The binder covers a surface made largely of β-strands, with loops at their ends, on a jacalin-type lectin domain-containing protein from Gammaproteobacteria. Exposed strands offer a partner both backbone groups for hydrogen bonding and side chains to pack against.

The target sequence: MTKTICKVLTPSLQISNAVKISKVRVHWYTTSNGFTHITGLQLKWSNNSTETDWSEMIGDGQPGRMPEGVTFASNINTFALDKGDFINEVICVYAPPGGGQDTALNGIKFTTKDGKNSGYYGREFSEGATNSTFSIAHPEGQLYGISGSYDGGSIRTVGFTGNFRTSDIKDD

The starting minibinder, 63 residues long: MEIIDDDFNLFSIEVSRENYDDKDKLIIKVSLIDLNTGKLVEEKEFEIEPGKEKKIIIKPIKK

This is the structural model for those sequences.
């Protein structure tokens, strides 16, 4: 039985408005039978003087159990933010509900205040596909941290910490 | 965790699926938490339809 692990990624710097996410690292893999999973998320933060080392990782960085005969290819990508820029939207592509696949993060994309985006790591959104895709956007706040839970090679839940004024939640 | 200012807020997302036969929807719960007080400010659930992108917007409320 795989144990679920929860992590909150926080900076090793004194927290202030000068501290921003400077880099995101995403671990993901594809399989020979067409599946894609995100297996790890890590952050770096910077202030005016210092950039942190990589945070702890949400996820094992490794694929979970594979069916017989299935092979995989692993990927690691880094999204670096320009000075003064910050992430204000995260798009998550999740595995389809049901059908023998448990809830799992399959893809992720970051968009910034200055209009830069990472492109998709892992599975991308495709209209009409069976994947479930949502985005969390905070046009006037910055992404500050990521949290999540995982078991085996699958990230199950994600959370986002931001530096926002008192807010409300709307769908588009 | 050390609180930076009065306007600092955390949101968390709990991802689950609707376990009714044939349902193909992901359920997410978005919780907005004031980190200064630990108090839940707002919480909403959203159904995410396959093949569509649901955009959820966190907007500041002016004091």
């Amino acid at each position: 039985m795989t144990k679920t692990i929860c992590k909150v990624l926080t900076p090793s710097l004194q927290i202030s408005n000068a501290v921003k996410i400077s880099k995101v690292r995403v671990h993901w893999y594809t399989t020979s039978n067409g599946f894609t999973h995100i297996t790890g998320l890590q952050l770096k933060w910077s202030n005016n003087s210092t950039e942190t080392d990589w945070s702890e990782m949400i996820g094992d960085g490794q694929p979970g159990r594979m069916p017989e005969g299935v092979t995989f290819a692993s990927n690691i990508n880094t999204f670096a933010l320009d000075k003064g820029d910050f992430i204000n939207e995260v798009i998550c592509v999740y595995a389809p509900p049901g059908g023998g696949q448990d809830t799992a993060l399959n893809g992720i994309k970051f968009t910034t205040k200055d209009g830069k985006n990472s492109g998709y790591y892992g599975r991308e959104f495709s209209e009409g596909a069976t994947n479930s895709t949502f985005s969390i956007a905070h046009p006037e706040g910055q992404l500050y941290g990521i949290s999540g839970s995982y078991d085996g090679g699958s990230i199950r839940t994600v959370g986002f910490t931001g530096n926002f004024r008192t807010s409300d939640i709307k769908d588009d | 965790m050390e609180i930076i200012d009065d306007d600092f807020n955390l949101f968390s997302i709990e991802v689950s699926r609707e376990n009714y036969d044939d349902k193909d929807k992901l359920i997410i719960k978005v919780s907005l938490i004031d980190l200064n007080t630990g108090k839940l400010v707002e919480e909403k659930e959203f159904e995410i339809e396959p093949g569509k992108e649901k955009k959820i917007i966190i907007k500041p409320i002016k004091k």

All structures here are computed, and every effect on binding is a prediction from the modelled interface, not a measurement. Each variant is built on, and compared with, the best design so far, called the template. The changes are always in the binder.

The first variant changes lysine 55 to tyrosine and isoleucine 57 to tryptophan, and it ranks lower than the starting design. In the binder's fifth strand, Lys55 forms a salt bridge with the target's Glu89; tyrosine gives this up and rests on Ala137. Tryptophan keeps the isoleucine's contact with the target's Pro139. Losing the charge pair is a plausible cost, though either change could be responsible.

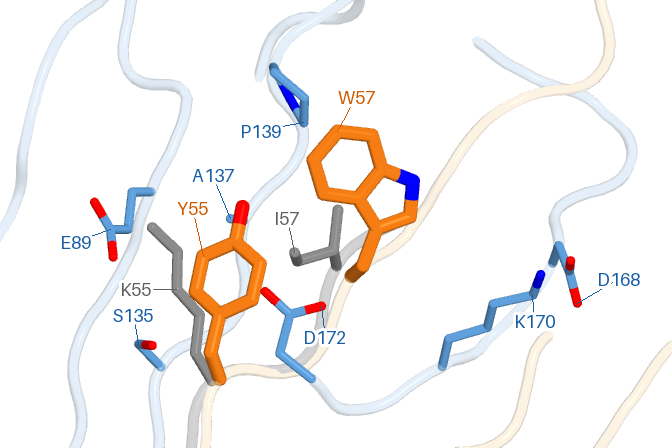
Lysine 55 to tyrosine and isoleucine 57 to tryptophan near the target's Glu89, Ala137 and Pro139, with old side chains gray, new ones orange and target residues blue. Here and below, any dashes link polar atoms that lie close in one sampled model; the text follows the consensus of the predictions, so the two can differ.

Changing glutamate 18 to valine and tyrosine 20 to phenylalanine is expected to help. Neither original residue, both in the second strand, holds a steady contact with the target. Now Val18 lies against the target's Tyr94, Thr103 and Thr157, while Phe20 covers Tyr94, Ala95, Pro96, Pro97 and Thr103. Shedding a charge and a hydroxyl probably lets this end of the strand settle onto a largely nonpolar patch. The pair is carried forward as the new template.

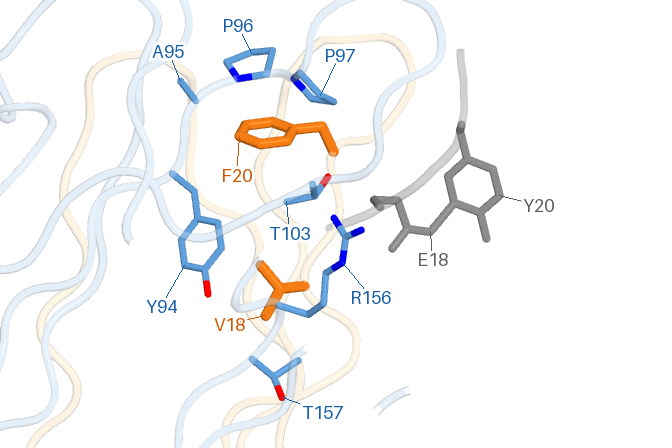
Glutamate 18 to valine and tyrosine 20 to phenylalanine by the target's Tyr94, Pro96, Pro97 and Thr103, with the old binder laid onto the new pose.

The next variant, phenylalanine 20 to tryptophan with aspartate 24 to glycine, ranks about level. Tryptophan covers the same patch, reaches the target's Ser132 and hydrogen bonds to Thr103, while glycine loses the aspartate's contact with Pro96. There appears to be room for a larger ring, but the pair brings no net gain and the template stays.

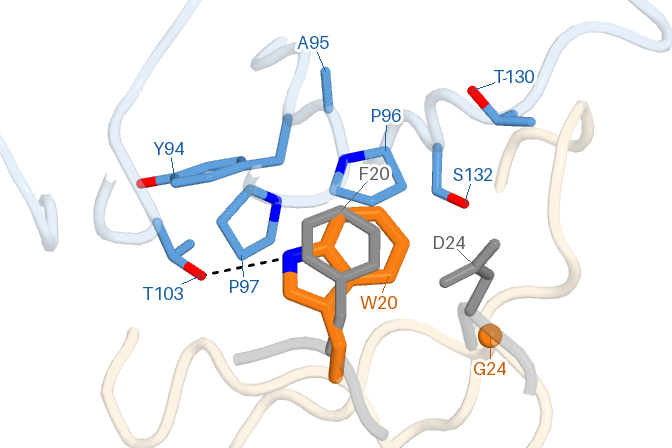
Phenylalanine 20 to tryptophan and aspartate 24 to glycine, with the target's Pro96, Thr103 and Ser132.

With isoleucine 13 to arginine and valine 15 to phenylalanine, the design is expected to be a much weaker binder. In the template, these second-strand residues pack on the target's Ile136 and Phe134 and pair their backbones with Phe160 and Val158. The variant cannot be placed reliably on the target, so its contacts are unknown. A charge and a bulky ring may simply not fit this nonpolar seam.

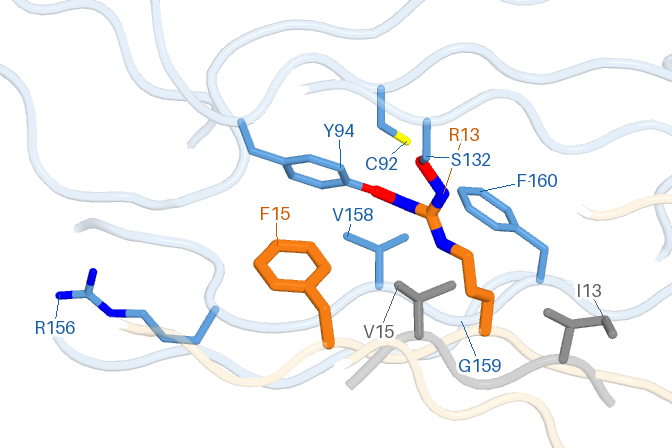
Isoleucine 13 to arginine and valine 15 to phenylalanine near the target's Val158, Gly159 and Phe160.

Valine 15 to methionine, combined with glycine 51 to tyrosine, comes out far behind in the prediction. Methionine still touches the target's Phe134 but loses the backbone hydrogen bond to Val158. The binder's Gly51 sits in a loop and bonds to the backbone of the target's Gly128, Ala129 and Asn131; tyrosine keeps only the link to Asn131. Glycine can adopt conformations that other residues resist, which may matter in this loop.

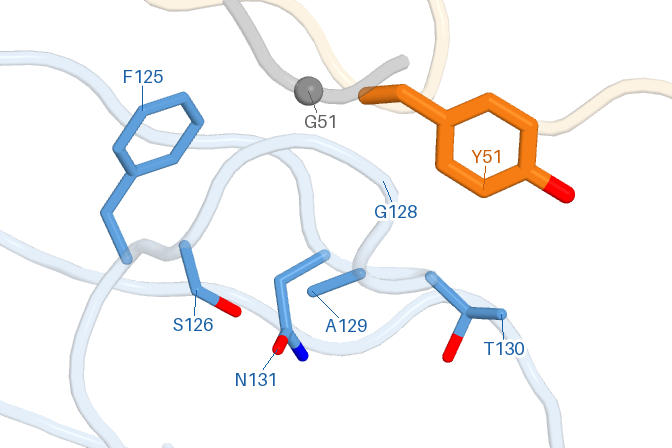
Glycine 51 to tyrosine beside the target's Gly128, Ala129, Thr130 and Asn131.

Changing phenylalanine 8 to leucine and phenylalanine 11 to tyrosine is predicted to be harmless. Leucine stays on the target's Ile15, Ser16 and Asn17 but no longer reaches Asn163. Tyrosine keeps the backbone bond to the target's Gly162 and the packing on Phe164, while losing His138. Both retain some nonpolar contact, which may be enough, and the template is kept.

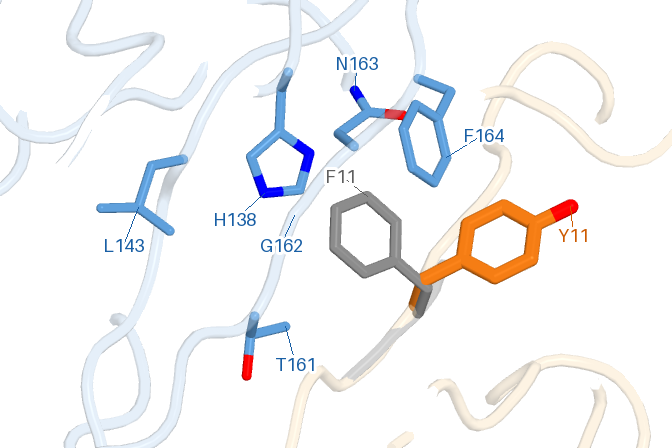
Phenylalanine 11 to tyrosine among the target's His138, Gly162 and Phe164.

Phenylalanine 11 to tyrosine appears again, now with isoleucine 13 to valine, and the ranking is essentially unchanged. Tyrosine behaves as before. Valine, another β-branched residue suited to strands, preserves both the packing on the target's Ile136 and the backbone bond to Phe160. Neither change is adopted.

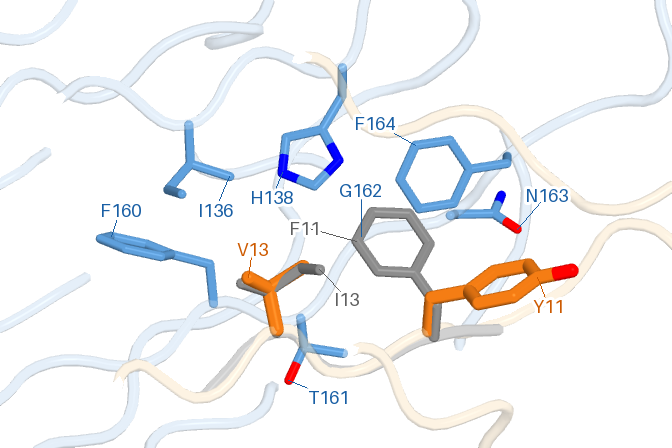
Phenylalanine 11 to tyrosine and isoleucine 13 to valine, with the target's Ile136, Phe160 and Phe164.

The variant carrying asparagine 9 to arginine and glutamate 53 to serine comes out ahead in the prediction. Arg9 keeps the backbone bond to the target's Phe164 and also lays its long side chain against that residue, as the binder's Ile3 now does too. In the fifth strand, Glu53 packs on the target's Phe125 and Thr133, whereas serine hydrogen bonds to Thr133. Added packing and a better-matched polar group could each contribute. Both changes enter the template.

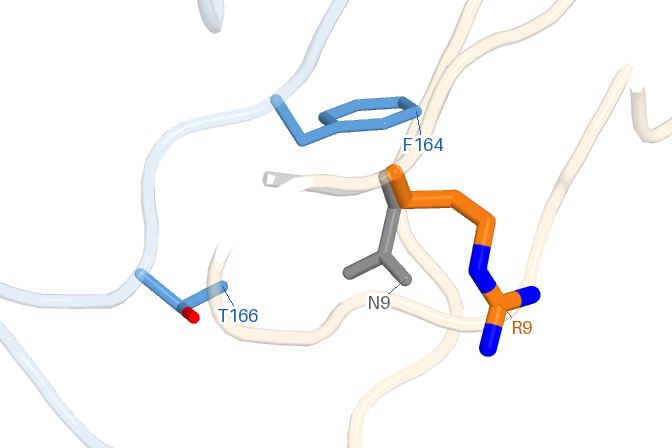
Asparagine 9 to arginine next to the target's Phe164 and Thr166.

Glutamate 14 to histidine together with valine 15 to glycine is expected to hurt badly. The binder's Glu14 hydrogen bonds to the target's Ser147, and histidine trades this for contact with Gly159. Gly15 keeps the backbone bond to the target's Val158 but has no side chain to cover Phe134. Glycine is also a poor strand former, so the strand may be loosened.

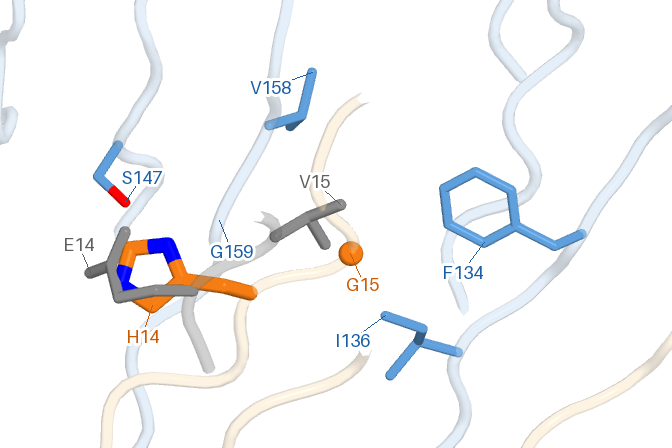
Glutamate 14 to histidine and valine 15 to glycine, with the target's Phe134, Ser147 and Val158.

Changing lysine 52 to proline and lysine 59 to methionine ranks far lower. The binder's loop residue Lys52 makes a salt bridge with the target's Glu127 and a backbone bond with Thr133. Proline, lacking both a charge and an amide hydrogen, makes neither and only grazes the surface. Met59 gains contact with the target's Pro139 and Lys170, where lysine has no steady partner, so the proline seems the likelier cause.

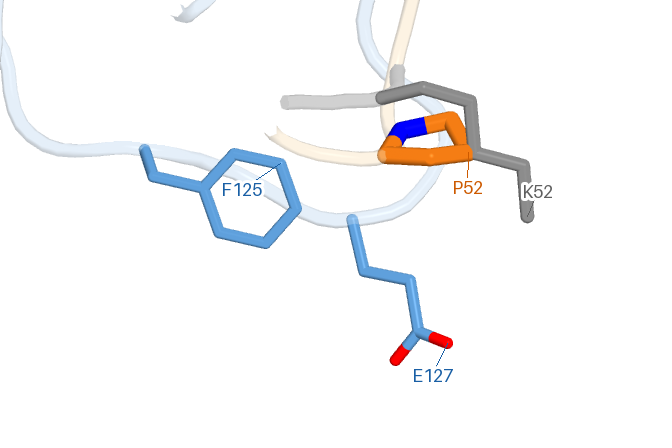
Lysine 52 to proline near the target's Phe125 and Glu127.

Phenylalanine 11 to tyrosine, paired this time with lysine 59 to valine, is predicted to be harmful. Tyrosine keeps its hold on the target's Gly162 and Phe164 but gives up His138, Leu143 and Asn163. Neither residue at position 59 touches the target steadily. Because the earlier template tolerates tyrosine, valine is a suspect, but the contacts do not settle the matter.

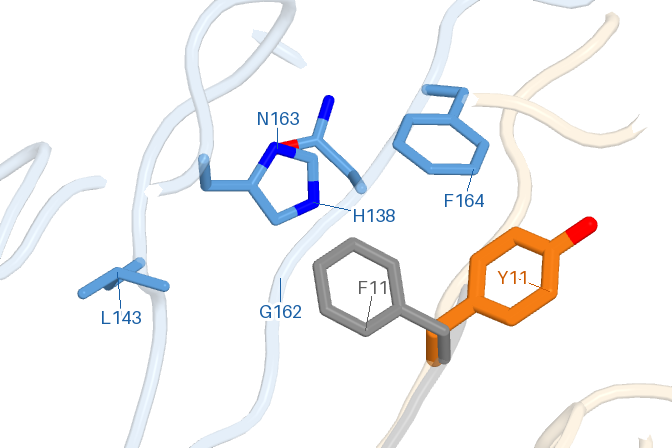
Phenylalanine 11 to tyrosine amid the target's His138, Leu143, Asn163 and Phe164.

With isoleucine 3 to glutamate and phenylalanine 20 to aspartate, the design falls far behind in the prediction. Ile3, in the first strand, packs on the target's Phe164, and Phe20 covers the patch from Tyr94 to Pro97. Neither acidic replacement finds a steady contact, and the binder's Val18 also leaves Tyr94. Carboxylates are costly to remove from water, which probably keeps them off these nonpolar surfaces.

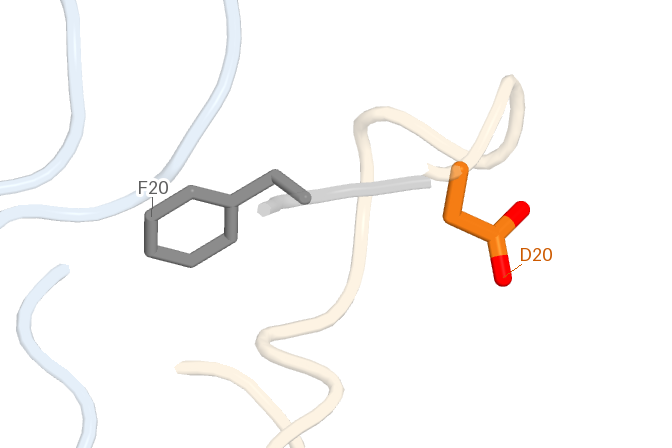
Phenylalanine 20 to aspartate, with the old binder laid onto the new pose and no target residue close enough to be drawn.

Leucine 26 to isoleucine with lysine 62 to arginine is expected to give a much weaker binder. In the third strand, Leu26 touches the target's Tyr94 and Ser132, while isoleucine reaches only Ser132. Near the binder's tail, arginine loses a glancing contact with the target's Asp171. Branching closer to the backbone may spoil the fit at position 26, although such small differences hardly explain so large a drop.

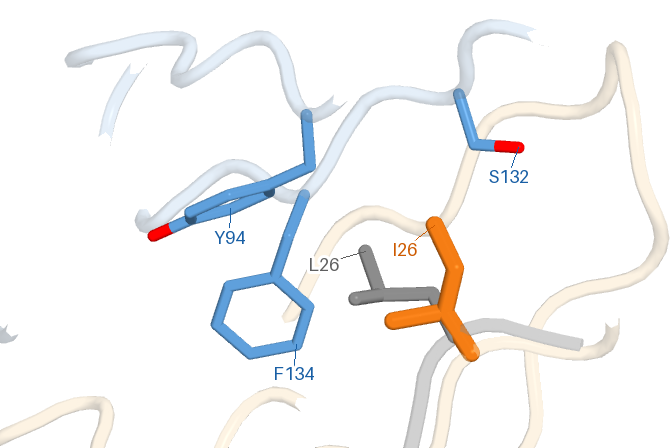
Leucine 26 to isoleucine, with the target's Tyr94, Ser132 and Phe134.

Changing isoleucine 28 to methionine and isoleucine 57 to leucine also ranks far lower. Met28, in the third strand, still packs on the target's Phe134, and Leu57 keeps Pro139 while adding Ala137. Elsewhere, the binder's Ile3 and Phe11 lose the target's Phe164 and Leu143, respectively. The local contacts offer no explanation; removing two β-branched residues might weaken the binder's own sheet.

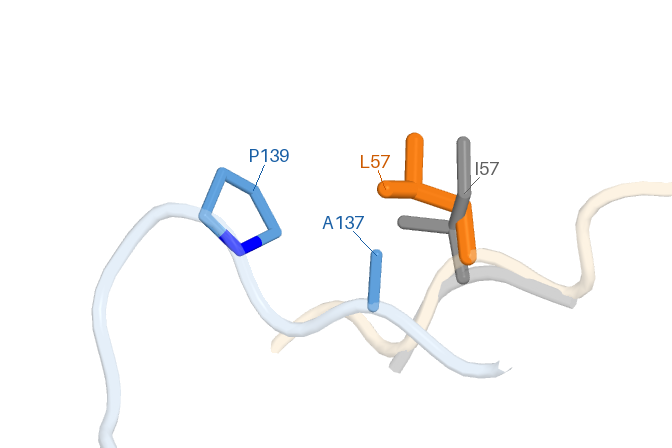
Isoleucine 57 to leucine beside the target's Ala137 and Pro139.

The combination of phenylalanine 8 to glutamine and valine 18 to arginine is predicted to be very harmful. Phe8 rests on the target's Ile15, Ser16 and Asn163, whereas glutamine merely brushes Asn163 and Arg165. Arg18 loses the valine's packing on the target's Tyr94, Thr103 and Thr157. Like the original glutamate, it finds no steady contact, suggesting that either charge suits this position poorly.

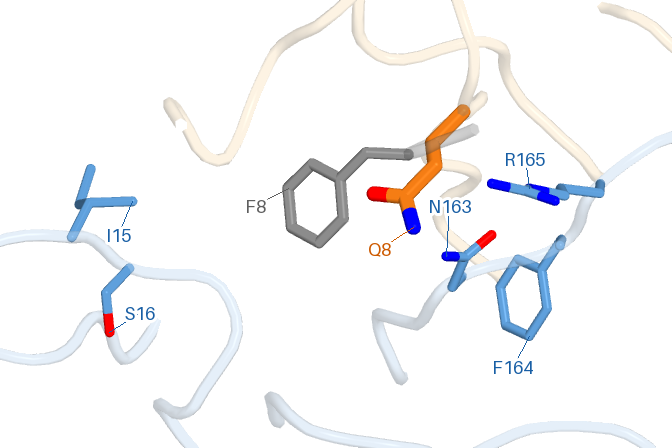
Phenylalanine 8 to glutamine near the target's Ile15, Ser16, Asn163 and Arg165.

Aspartate 24 to glutamate with lysine 52 to arginine is expected to hurt. Both changes preserve charge and contacts: Glu24 touches the target's Pro96, and Arg52 keeps the salt bridge to Glu127 and the backbone bond to Thr133. Some distant packing by the binder's Ile3 and Phe11 disappears, but nothing at the changed positions accounts for the result.

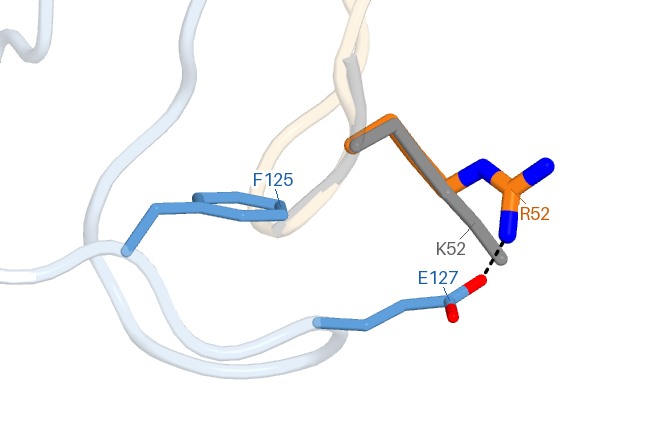
Lysine 52 to arginine, with the target's Phe125 and Glu127.

Changing aspartate 7 to asparagine and asparagine 19 to aspartate leaves the prediction about where it is. The binder's loop residue Asp7 only skims the target's Arg165, a contact that asparagine drops, and either residue at position 19 just grazes Thr103. Both positions appear peripheral, and the template stands.

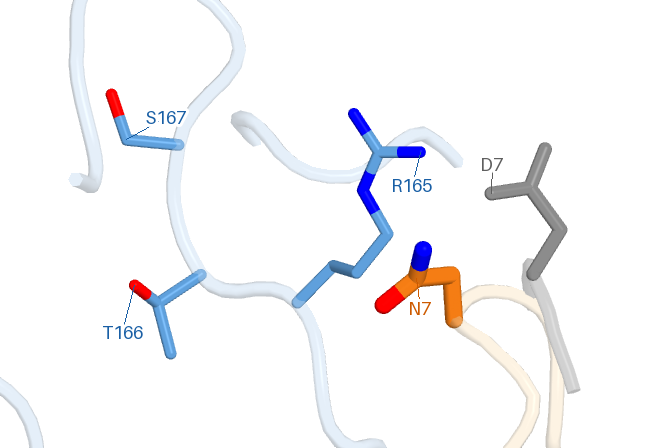
Aspartate 7 to asparagine near the target's Arg165, Thr166 and Ser167.

The best design overall therefore carries four changes: asparagine 9 to arginine, glutamate 18 to valine, tyrosine 20 to phenylalanine and glutamate 53 to serine. It ranks far higher than the starting design, and its interface is predicted with confidence.

Its sequence: MEIIDDDFRLFSIEVSRVNFDDKDKLIIKVSLIDLNTGKLVEEKEFEIEPGKSKKIIIKPIKK

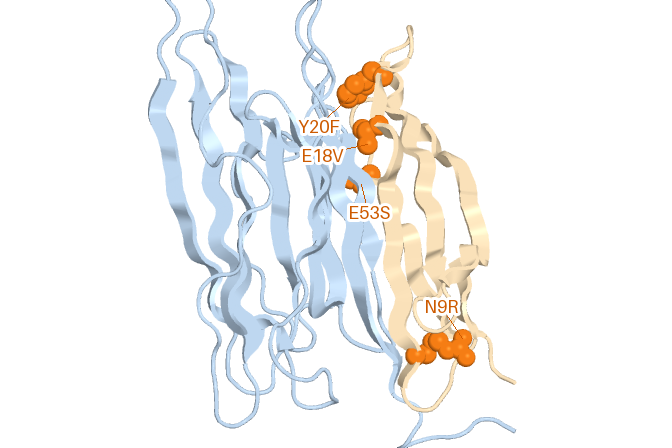
The final complex, with the target pale blue, the binder pale orange and the side chains that differ from the start as orange spheres.

The predictions favor a binder that pairs its backbone with two stretches of this target: binder positions 9 to 15 along Val158 to Phe164, and positions 51 to 58 along Gly128 to Ala137. Since changes come in pairs, the preferences at single positions remain inferences. Along the first stretch, they point to a long side chain such as arginine at 9, an aromatic ring at 11, isoleucine or valine at 13, and valine at 15. Along the second, they point to glycine at 51, a small hydrogen-bonding residue at 53, and lysines at 52 and 55 facing the target's Glu127 and Glu89.

Nonpolar patches call for nonpolar cover: valine at binder position 18 and phenylalanine or tryptophan at 20 over the target's Tyr94 to Pro97, and phenylalanine or leucine at 8 over the target's Ile15. The predictions argue against charges on these patches, against larger or smaller residues at 15, and against a bulky ring or proline in the loop at 51 and 52. They also favor leaving the binder's Leu26, Ile28 and Ile57 alone, since variants with even conservative changes there rank far lower.